# Tuning a nanobody against ribonuclease VapC

The target was ribonuclease VapC from Cytophagales.

Target sequence: MNQYLLDTNICIHYLKGDFDLKKKVRQIGRINCYISEITIAELLFGVENSAPARYQENLKRARKFELAFSAQTLPTVTGFSIYAREKARLRRLGRVIGEFDLLIGSTALRYGLTLVTRNTKDFENLAGIQLENWIDH

Starting nanobody, numbered sequentially rather than by an antibody scheme: QVQLAESGGGLVQPGGSLRLSCSASGGFDSFGIIGWYRQAPGKQRELVASIVMILGERTNYADSVKGRFTISRDNVEKRVYLEMNNLKPEDTAVYYCNARANGRNYWGQGTQVTVSS

The predicted pose of the binder on its target:
Amino acid sequence: MNQYLLDTNICIHYLKGDFDLKKKVRQIGRINCYISEITIAELLFGVENSAPARYQENLKRARKFELAFSAQTLPTVTGFSIYAREKARLRRLGRVIGEFDLLIGSTALRYGLTLVTRNTKDFENLAGIQLENWIDH
Amino acid sequence: QVQLAESGGGLVQPGGSLRLSCSASGGFDSFGIIGWYRQAPGKQRELVASIVMILGERTNYADSVKGRFTISRDNVEKRVYLEMNNLKPEDTAVYYCNARANGRNYWGQGTQVTVSS
Repeated sequence: MNQYLLDTNICIHYLKGDFDLKKKVRQIGRINCYISEITIAELLFGVENSAPARYQENLKRARKFELAFSAQTLPTVTGFSIYAREKARLRRLGRVIGEFDLLIGSTALRYGLTLVTRNTKDFENLAGIQLENWIDH
Repeated sequence: QVQLAESGGGLVQPGGSLRLSCSASGGFDSFGIIGWYRQAPGKQRELVASIVMILGERTNYADSVKGRFTISRDNVEKRVYLEMNNLKPEDTAVYYCNARANGRNYWGQGTQVTVSS
């Protein structure tokens, strides 16, 4: 019934096999779990920033994830109107949110998805956002 | 205000076909995801097929219906369709239209599909 956008940290834990996230995604169905293309960019940065001994393993894991979620990867451009509106509104309130977080949250809003994140406080000021924490509760 | 209405359900024999239609009373051009769900008695509502609005559009199907069901939309008539072929008794369910956009999640009232000899 519910459909979700997984933030980057959730995807990192999923790839590591942490917190039973692979079981959770399997139970919900991968067809109901989306990611942002920003998450792909962040995962690839993590590969480039990894220790040389882990680079090839990390690259292989990230590429496998990218292929597996290719049908569920959402572009950021479709959320730009929401991003701009929320950025201006939050700026007037003196609130600071990271640019990638704002783009990911705006994508979740654009597509009517529940954003899955461990850091719900980072997103709670986005108007109309629905949030779940699949790790800490 | 967005309202969704399904039609096209009915009783059909195994191997038969039905076409479901969903009309939207507003907001059609703003939908990010449009989909069909179904709920059989005693089961949870499950995604059957969806259209994700990107630069073009991208379709998704549950494994149980791949190759038998086709989702499509008509931008002029503001309708979404589910073409169901080679129907099986296990396809018996209430079918719901769903649309998601701008922090909102909209549902129709459902239409019954019954596949029986």

Every structure below, and every gain, loss or tie, was computed rather than measured.

## Design 1

The first swaps were p.Phe31Lys in the nanobody's CDR1 loop and p.Met53Trp in CDR2. Phe31 had grazed target Arg110, while Met53 hydrogen-bonded through its backbone to target Tyr111.

The pair ranked far lower than the starting sequence, which remained the incumbent, the best design so far. No reliable pose emerged to implicate either swap.

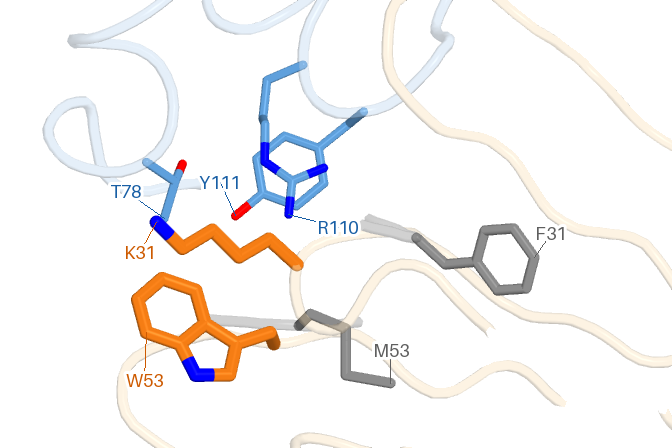
The swaps p.Phe31Lys and p.Met53Trp laid onto the earlier pose, with old side chains gray, new ones orange, and target Thr78, Arg110 and Tyr111 blue. Here and below, any dashes link polar atoms that lie close in one sampled model; the text counts only contacts that most of the models share.

## Design 2

This design combined p.Val52Ser, p.Ile54Val, p.Arg100Lys and p.Asn102Asp. Val52 had rested against target Tyr34 and Tyr111, and Ile54 against target Pro75. In CDR3, Arg100 contacted target Gln3 and Gly112, while Asn102 made backbone-to-backbone hydrogen bonds with target Leu109 and Arg110.

The combination was computed to be strongly unfavorable, and its placement was uncertain. Trimming two hydrophobic side chains may have cost packing.

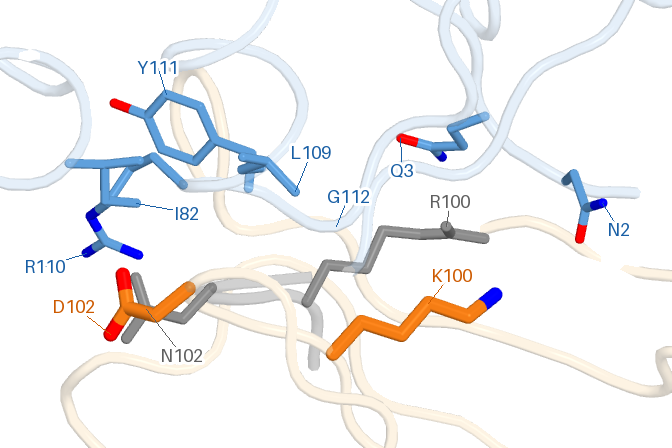
The swaps p.Asn102Asp and p.Arg100Lys near target Gln3, Leu109, Arg110 and Gly112.

## Design 3

Here p.Arg100Tyr stood alone. The arginine had lain against target Gln3 and Gly112 and hydrogen-bonded to the latter's backbone.

By the model, this design was far less likely to bind. It had no dependable pose, but a rigid aromatic ring probably could not reproduce arginine's flexible reach to that backbone.

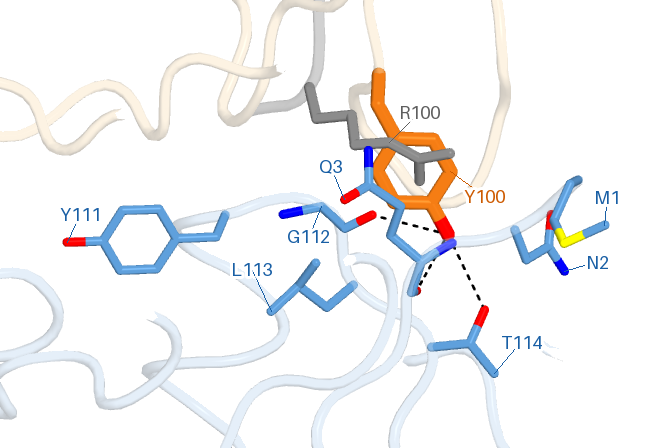
The swap p.Arg100Tyr beside target Gln3 and Gly112.

## Design 4

Next came p.Ser30Pro, p.Ile33Ser, p.Val52Phe and p.Asn102Glu. Ser30's backbone had bonded to target Arg110, and Ile33 nestled among target Tyr34, Tyr111 and Leu113. Val52 shared those tyrosines, and Asn102 paired with the target backbone.

The design ranked far lower and could not be placed reliably. Shrinking one residue on the tyrosines while enlarging another may have spoiled the fit.

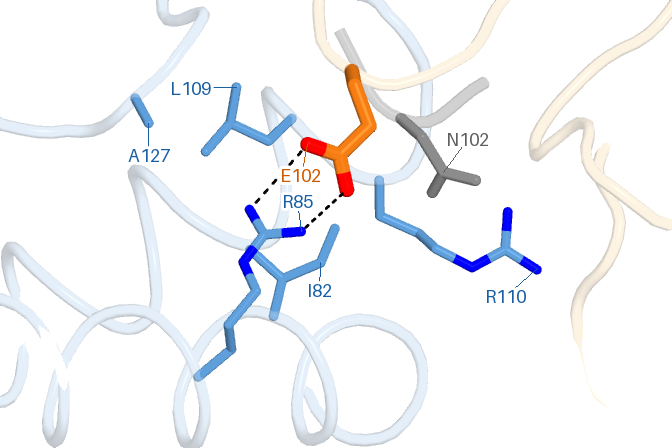
The swap p.Asn102Glu near target Arg85, Leu109 and Arg110.

## Design 5

The swaps were p.Ser30Val, p.Val52Ile, p.Arg100Tyr and p.Gly103Asn. The first three positions had engaged target Arg110, the two tyrosines and Gly112, respectively. Gly103 bonded backbone to backbone with target Leu109.

This set was computed to be highly unfavorable, with no trustworthy pose. Judging by design 3, the tyrosine swap could have been enough.

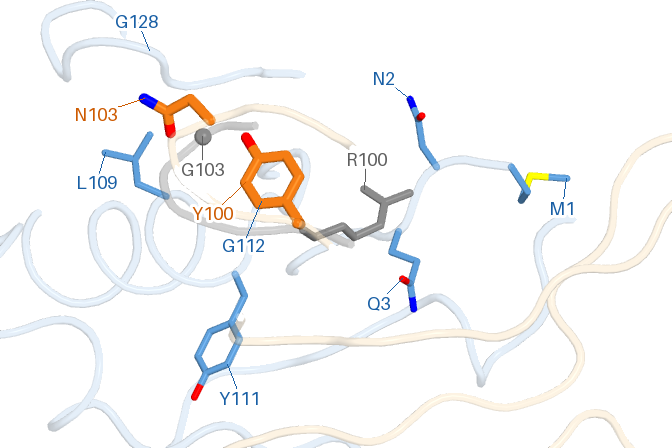
The swaps p.Arg100Tyr and p.Gly103Asn with target Gln3, Leu109, Gly112 and Gly128.

## Design 6

This design carried p.Phe31Asp, p.Ile33Pro, p.Val52Thr and p.Asn102Val. Phe31 and Asn102 had bordered target Arg110, while Ile33 and Val52 covered target Tyr34 and Tyr111.

It ranked far below the incumbent. Its contacts were unresolved, though proline's backbone constraint or threonine's polarity might have disturbed the hydrophobic patch.

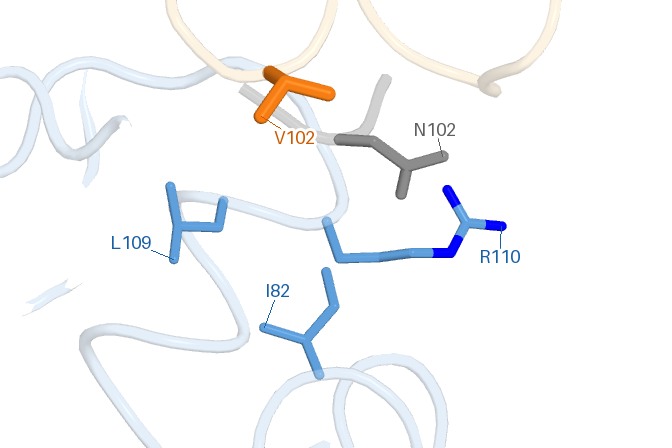
The swap p.Asn102Val near target Ile82, Leu109 and Arg110.

## Design 7

Here p.Ser30Thr accompanied p.Arg58Trp. Ser30 had bonded to target Arg110, and Arg58 to the backbones of target Ser70, Ala71 and Thr73.

Binding was much less likely, by the model, and no pose was convincing. Tryptophan's lone ring NH was plausibly a poor substitute for arginine's fan of hydrogen-bond donors, although that swap was never isolated.

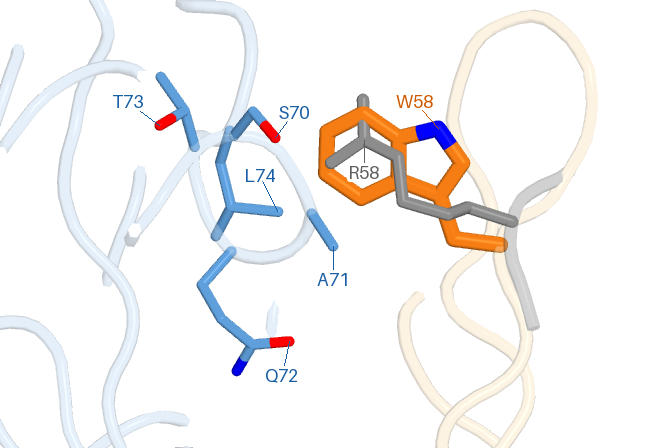
The swap p.Arg58Trp alongside target Ser70, Ala71 and Thr73.

## Design 8

The single swap p.Ser30Ala removed a hydroxyl from a residue whose backbone had bonded to target Arg110.

The design ranked about level with the incumbent and was not adopted. Ala30 merely brushed that arginine, suggesting that neither the hydroxyl nor the bond was essential.

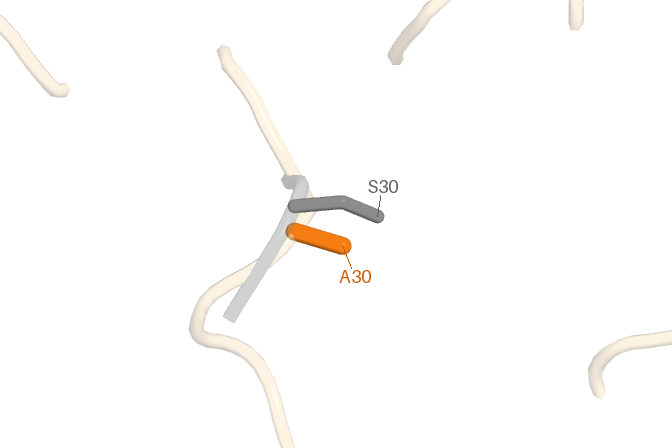
The swap p.Ser30Ala, with no target residue near enough to draw.

## Design 9

With p.Phe31His, a smaller, more polar ring replaced one that had only skimmed target Arg110.

The swap was computed to be strongly unfavorable. His31 met target Thr78 and made a backbone bond to target Tyr111, and other gains included a salt bridge from binder Asp29 to target Arg110. However, binder Ser30 lost its bond, Ile33 left target Leu113, and Val52 left target Tyr34. Phenylalanine may therefore have supported the loop's seating despite touching so little.

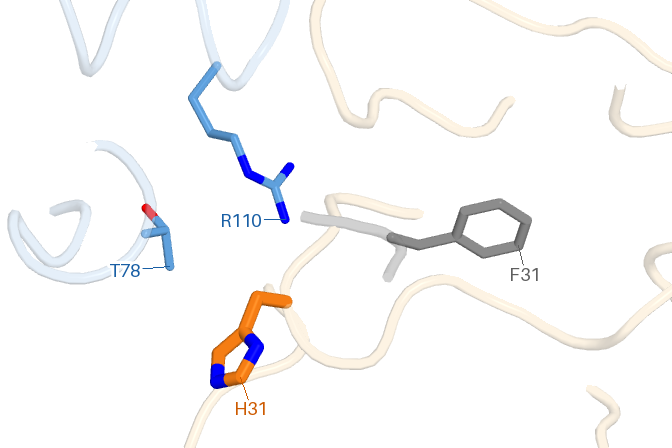
The swap p.Phe31His near target Thr78 and Arg110, with the old binder laid onto the new pose.

## Design 10

The swaps p.Met53Tyr and p.Asn102Trp altered residues that had bonded through their backbones, Met53 to target Tyr111 and Asn102 to target Leu109 and Arg110.

The pair ranked far lower. Without a credible pose, crowding by the large rings was only a guess.

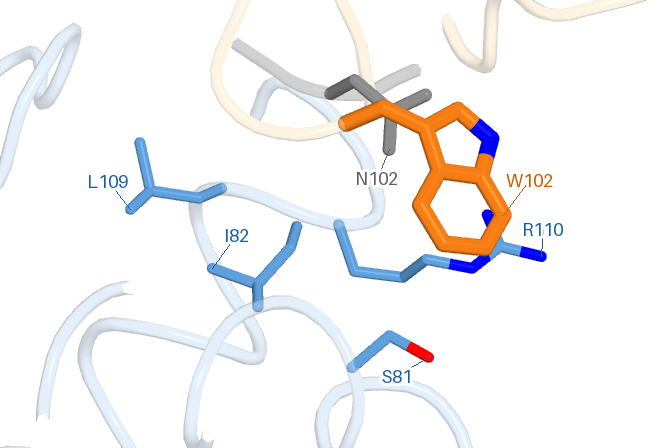
The swap p.Asn102Trp with target Ser81, Ile82, Leu109 and Arg110.

## Design 11

Two glycines changed in p.Gly32Thr and p.Gly103Pro. Gly32 had lightly touched target Arg110 and Tyr111, and Gly103 bonded to target Leu109.

By the model, the result was far less likely to bind, and its position was unclear. Proline lacks a backbone NH and may have broken the pairing, though threonine could also have been too bulky.

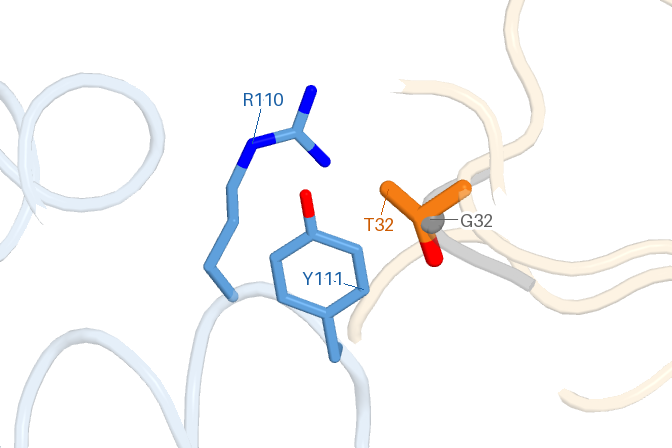
The swap p.Gly32Thr beside target Arg110 and Tyr111.

## Design 12

This design joined p.Ser30Glu, p.Arg58Trp, p.Arg100Lys and p.Ala101Thr. Ser30 had bonded to target Arg110, both binder arginines gripped target backbone, and Ala101 skirted target Leu109 through Gly112.

It ranked far lower, with no settled pose. Replacing both arginines was a plausible but unproven cause.

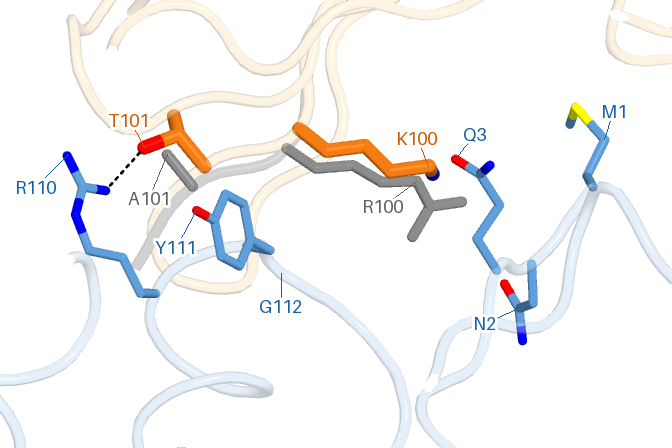
The swaps p.Arg100Lys and p.Ala101Thr near target Gln3, Arg110, Tyr111 and Gly112.

## Design 13

Branched hydrophobic side chains arrived with p.Phe31Ile and p.Gly103Leu. The old residues had grazed target Arg110 and bonded to target Leu109, respectively.

Together they were computed to be very unfavorable. No reliable structure distinguished the loss of the ring from the bulk of leucine.

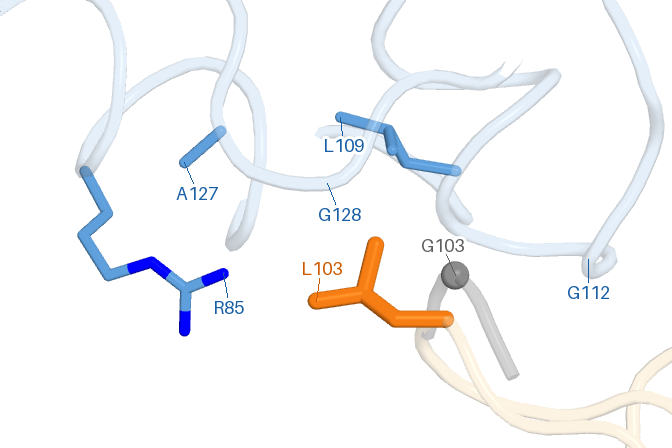
The swap p.Gly103Leu among target Leu109, Gly112, Ala127 and Gly128.

## Design 14

On its own, p.Gly103Ala added a methyl group where the binder's backbone had paired with target Leu109.

The design ranked higher and became the incumbent. Ala103 kept the bond and settled against target Gly128, although binder Val52 lost its packing with target Tyr111. The methyl probably filled a small gap, and it may also have steadied the loop.

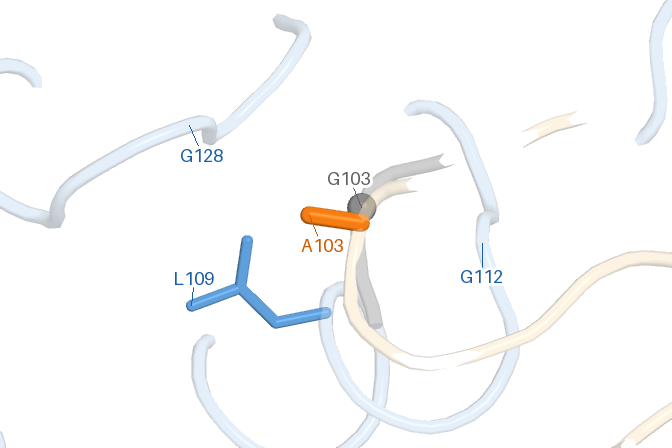
The swap p.Gly103Ala with target Leu109, Gly112 and Gly128.

## Design 15

The new incumbent received p.Ile54Pro and p.Asn102Asp. Ile54 had leaned on target Pro75, and Asn102 paired with target Leu109 and Arg110.

Binding was less likely, by the model, so neither swap was kept. Pro54 shifted to target Thr78, and Asp102 added a salt bridge with target Arg110. Elsewhere, binder Arg58 lost its bond to target Ala71, and binder Asn60 came away from target Ile31. Those losses may have outweighed the gains.

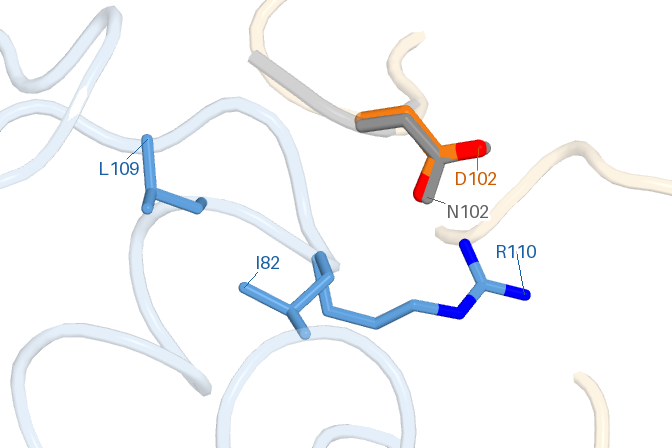
The swap p.Asn102Asp beside target Ile82, Leu109 and Arg110.

## Design 16

The swaps p.Ala101Asp and p.Arg104Lys changed two marginal contacts. Ala101 had skirted target Leu109 through Gly112, and Arg104 just reached target Gly112.

This design ranked far lower. Both new residues still made only glancing contact, which left the drop unexplained. One possibility was the cost of placing aspartate's charge in a cramped spot without a partner.

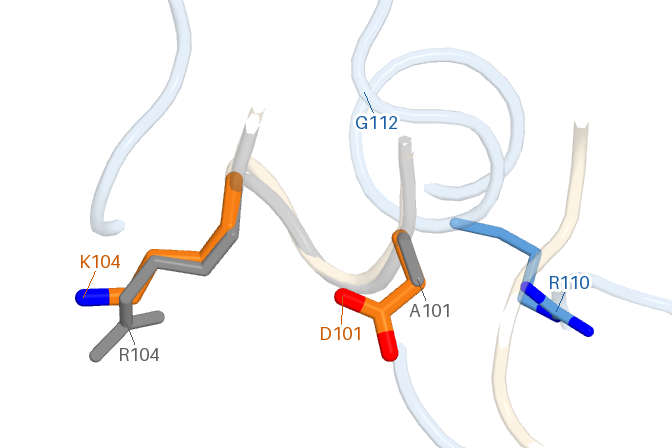
The swaps p.Ala101Asp and p.Arg104Lys near target Arg110 and Gly112.

## Design 17

Here p.Gly32Ala and p.Ala101Gly accompanied p.Ile54Pro and p.Asn102Asp. Gly32 and Ala101 had both brushed target Arg110 and Tyr111, Ile54 lay on target Pro75, and Asn102 paired with the target backbone.

The set was computed to be favorable, and all four swaps entered the incumbent. Ala32 pressed against target Arg110 and Tyr111, Pro54 against target Thr78 and Tyr111, and binder Leu55 against target Pro75 and Thr78. Asp102 packed and formed a salt bridge with target Arg110, while Gly101 stayed in light contact. Binder Val52 regained target Tyr111, though binder Ser30, Met53 and Arg58 lost hydrogen bonds.

Since the proline and aspartate had ranked lower in design 15, Ala32, Gly101 or both apparently tipped the balance, perhaps by allowing closer packing around target Tyr111.

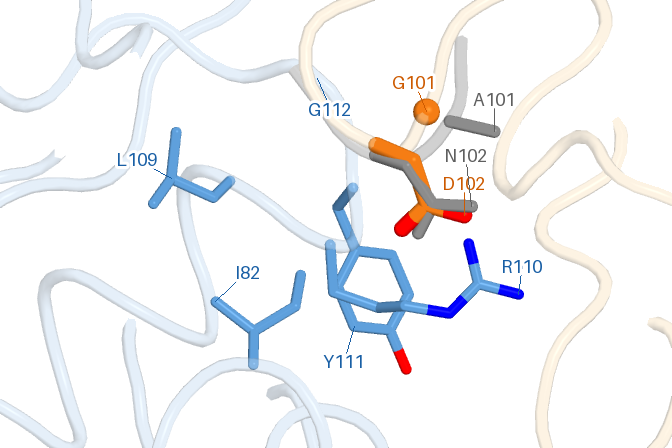
The swaps p.Asn102Asp and p.Ala101Gly along target Leu109, Arg110, Tyr111 and Gly112.

## Design 18

The swaps p.Gly56Val and p.Arg104Lys replaced residues with no consistent target contact in the incumbent.

The design ranked higher, and both were kept. Val56 made no lasting contact, Lys104 grazed target Gly112, and binder Ser30 recovered its backbone bond to target Arg110. These contacts explained little, so an effect on loop shape was possible. Lysine's presence here also suggested that aspartate had been the problem in design 16.

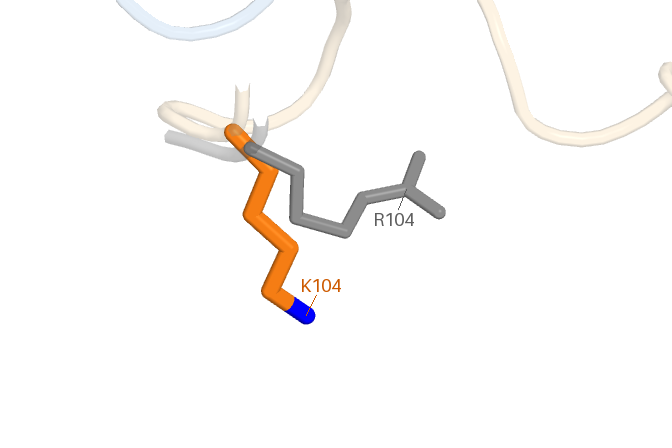
The swap p.Arg104Lys, with no target residue within drawing range.

## What the predictions favored

Design 18 was the overall best and ranked far higher than the start. It carried p.Gly32Ala, p.Ile54Pro, p.Gly56Val, p.Ala101Gly, p.Asn102Asp, p.Gly103Ala and p.Arg104Lys, and its interface was predicted with confidence.

Final sequence: QVQLAESGGGLVQPGGSLRLSCSASGGFDSFAIIGWYRQAPGKQRELVASIVMPLVERTNYADSVKGRFTISRDNVEKRVYLEMNNLKPEDTAVYYCNARGDAKNYWGQGTQVTVSS

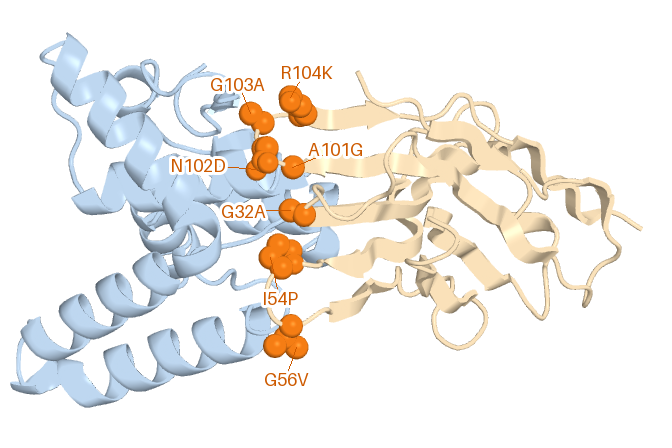
The final complex, with the target pale blue, the binder pale orange, and side chains that differ from the start as orange spheres.

The predictions favored compact nonpolar side chains around target Tyr111, supplied by binder Ala32, Ile33, Val52 and Pro54. Binder Leu55 extended that patch over target Pro75, Val77 and Thr78. From the nanobody's framework, Tyr37 bonded to target Gln3, while Leu47 and Asn60 covered target Ile31.

Exposed target backbone appeared to suit long hydrogen-bond donors, with binder Arg58 reaching target Thr73 and binder Arg100 reaching target Gly112. CDR3 did best with small residues along target Leu109 and Arg110. Alanine at 103 helped by itself, whereas aspartate at 102, despite its salt bridge, was favored only in a set that included Ala32 and Gly101.

The clearest swaps to avoid, by the model, were p.Arg100Tyr and p.Phe31His, each strongly unfavorable alone, so arginine and phenylalanine were the safer choices there. Tryptophan at binder position 58, aspartate at 101 and residues larger than alanine at 103 also looked risky, although they were tested only alongside other swaps.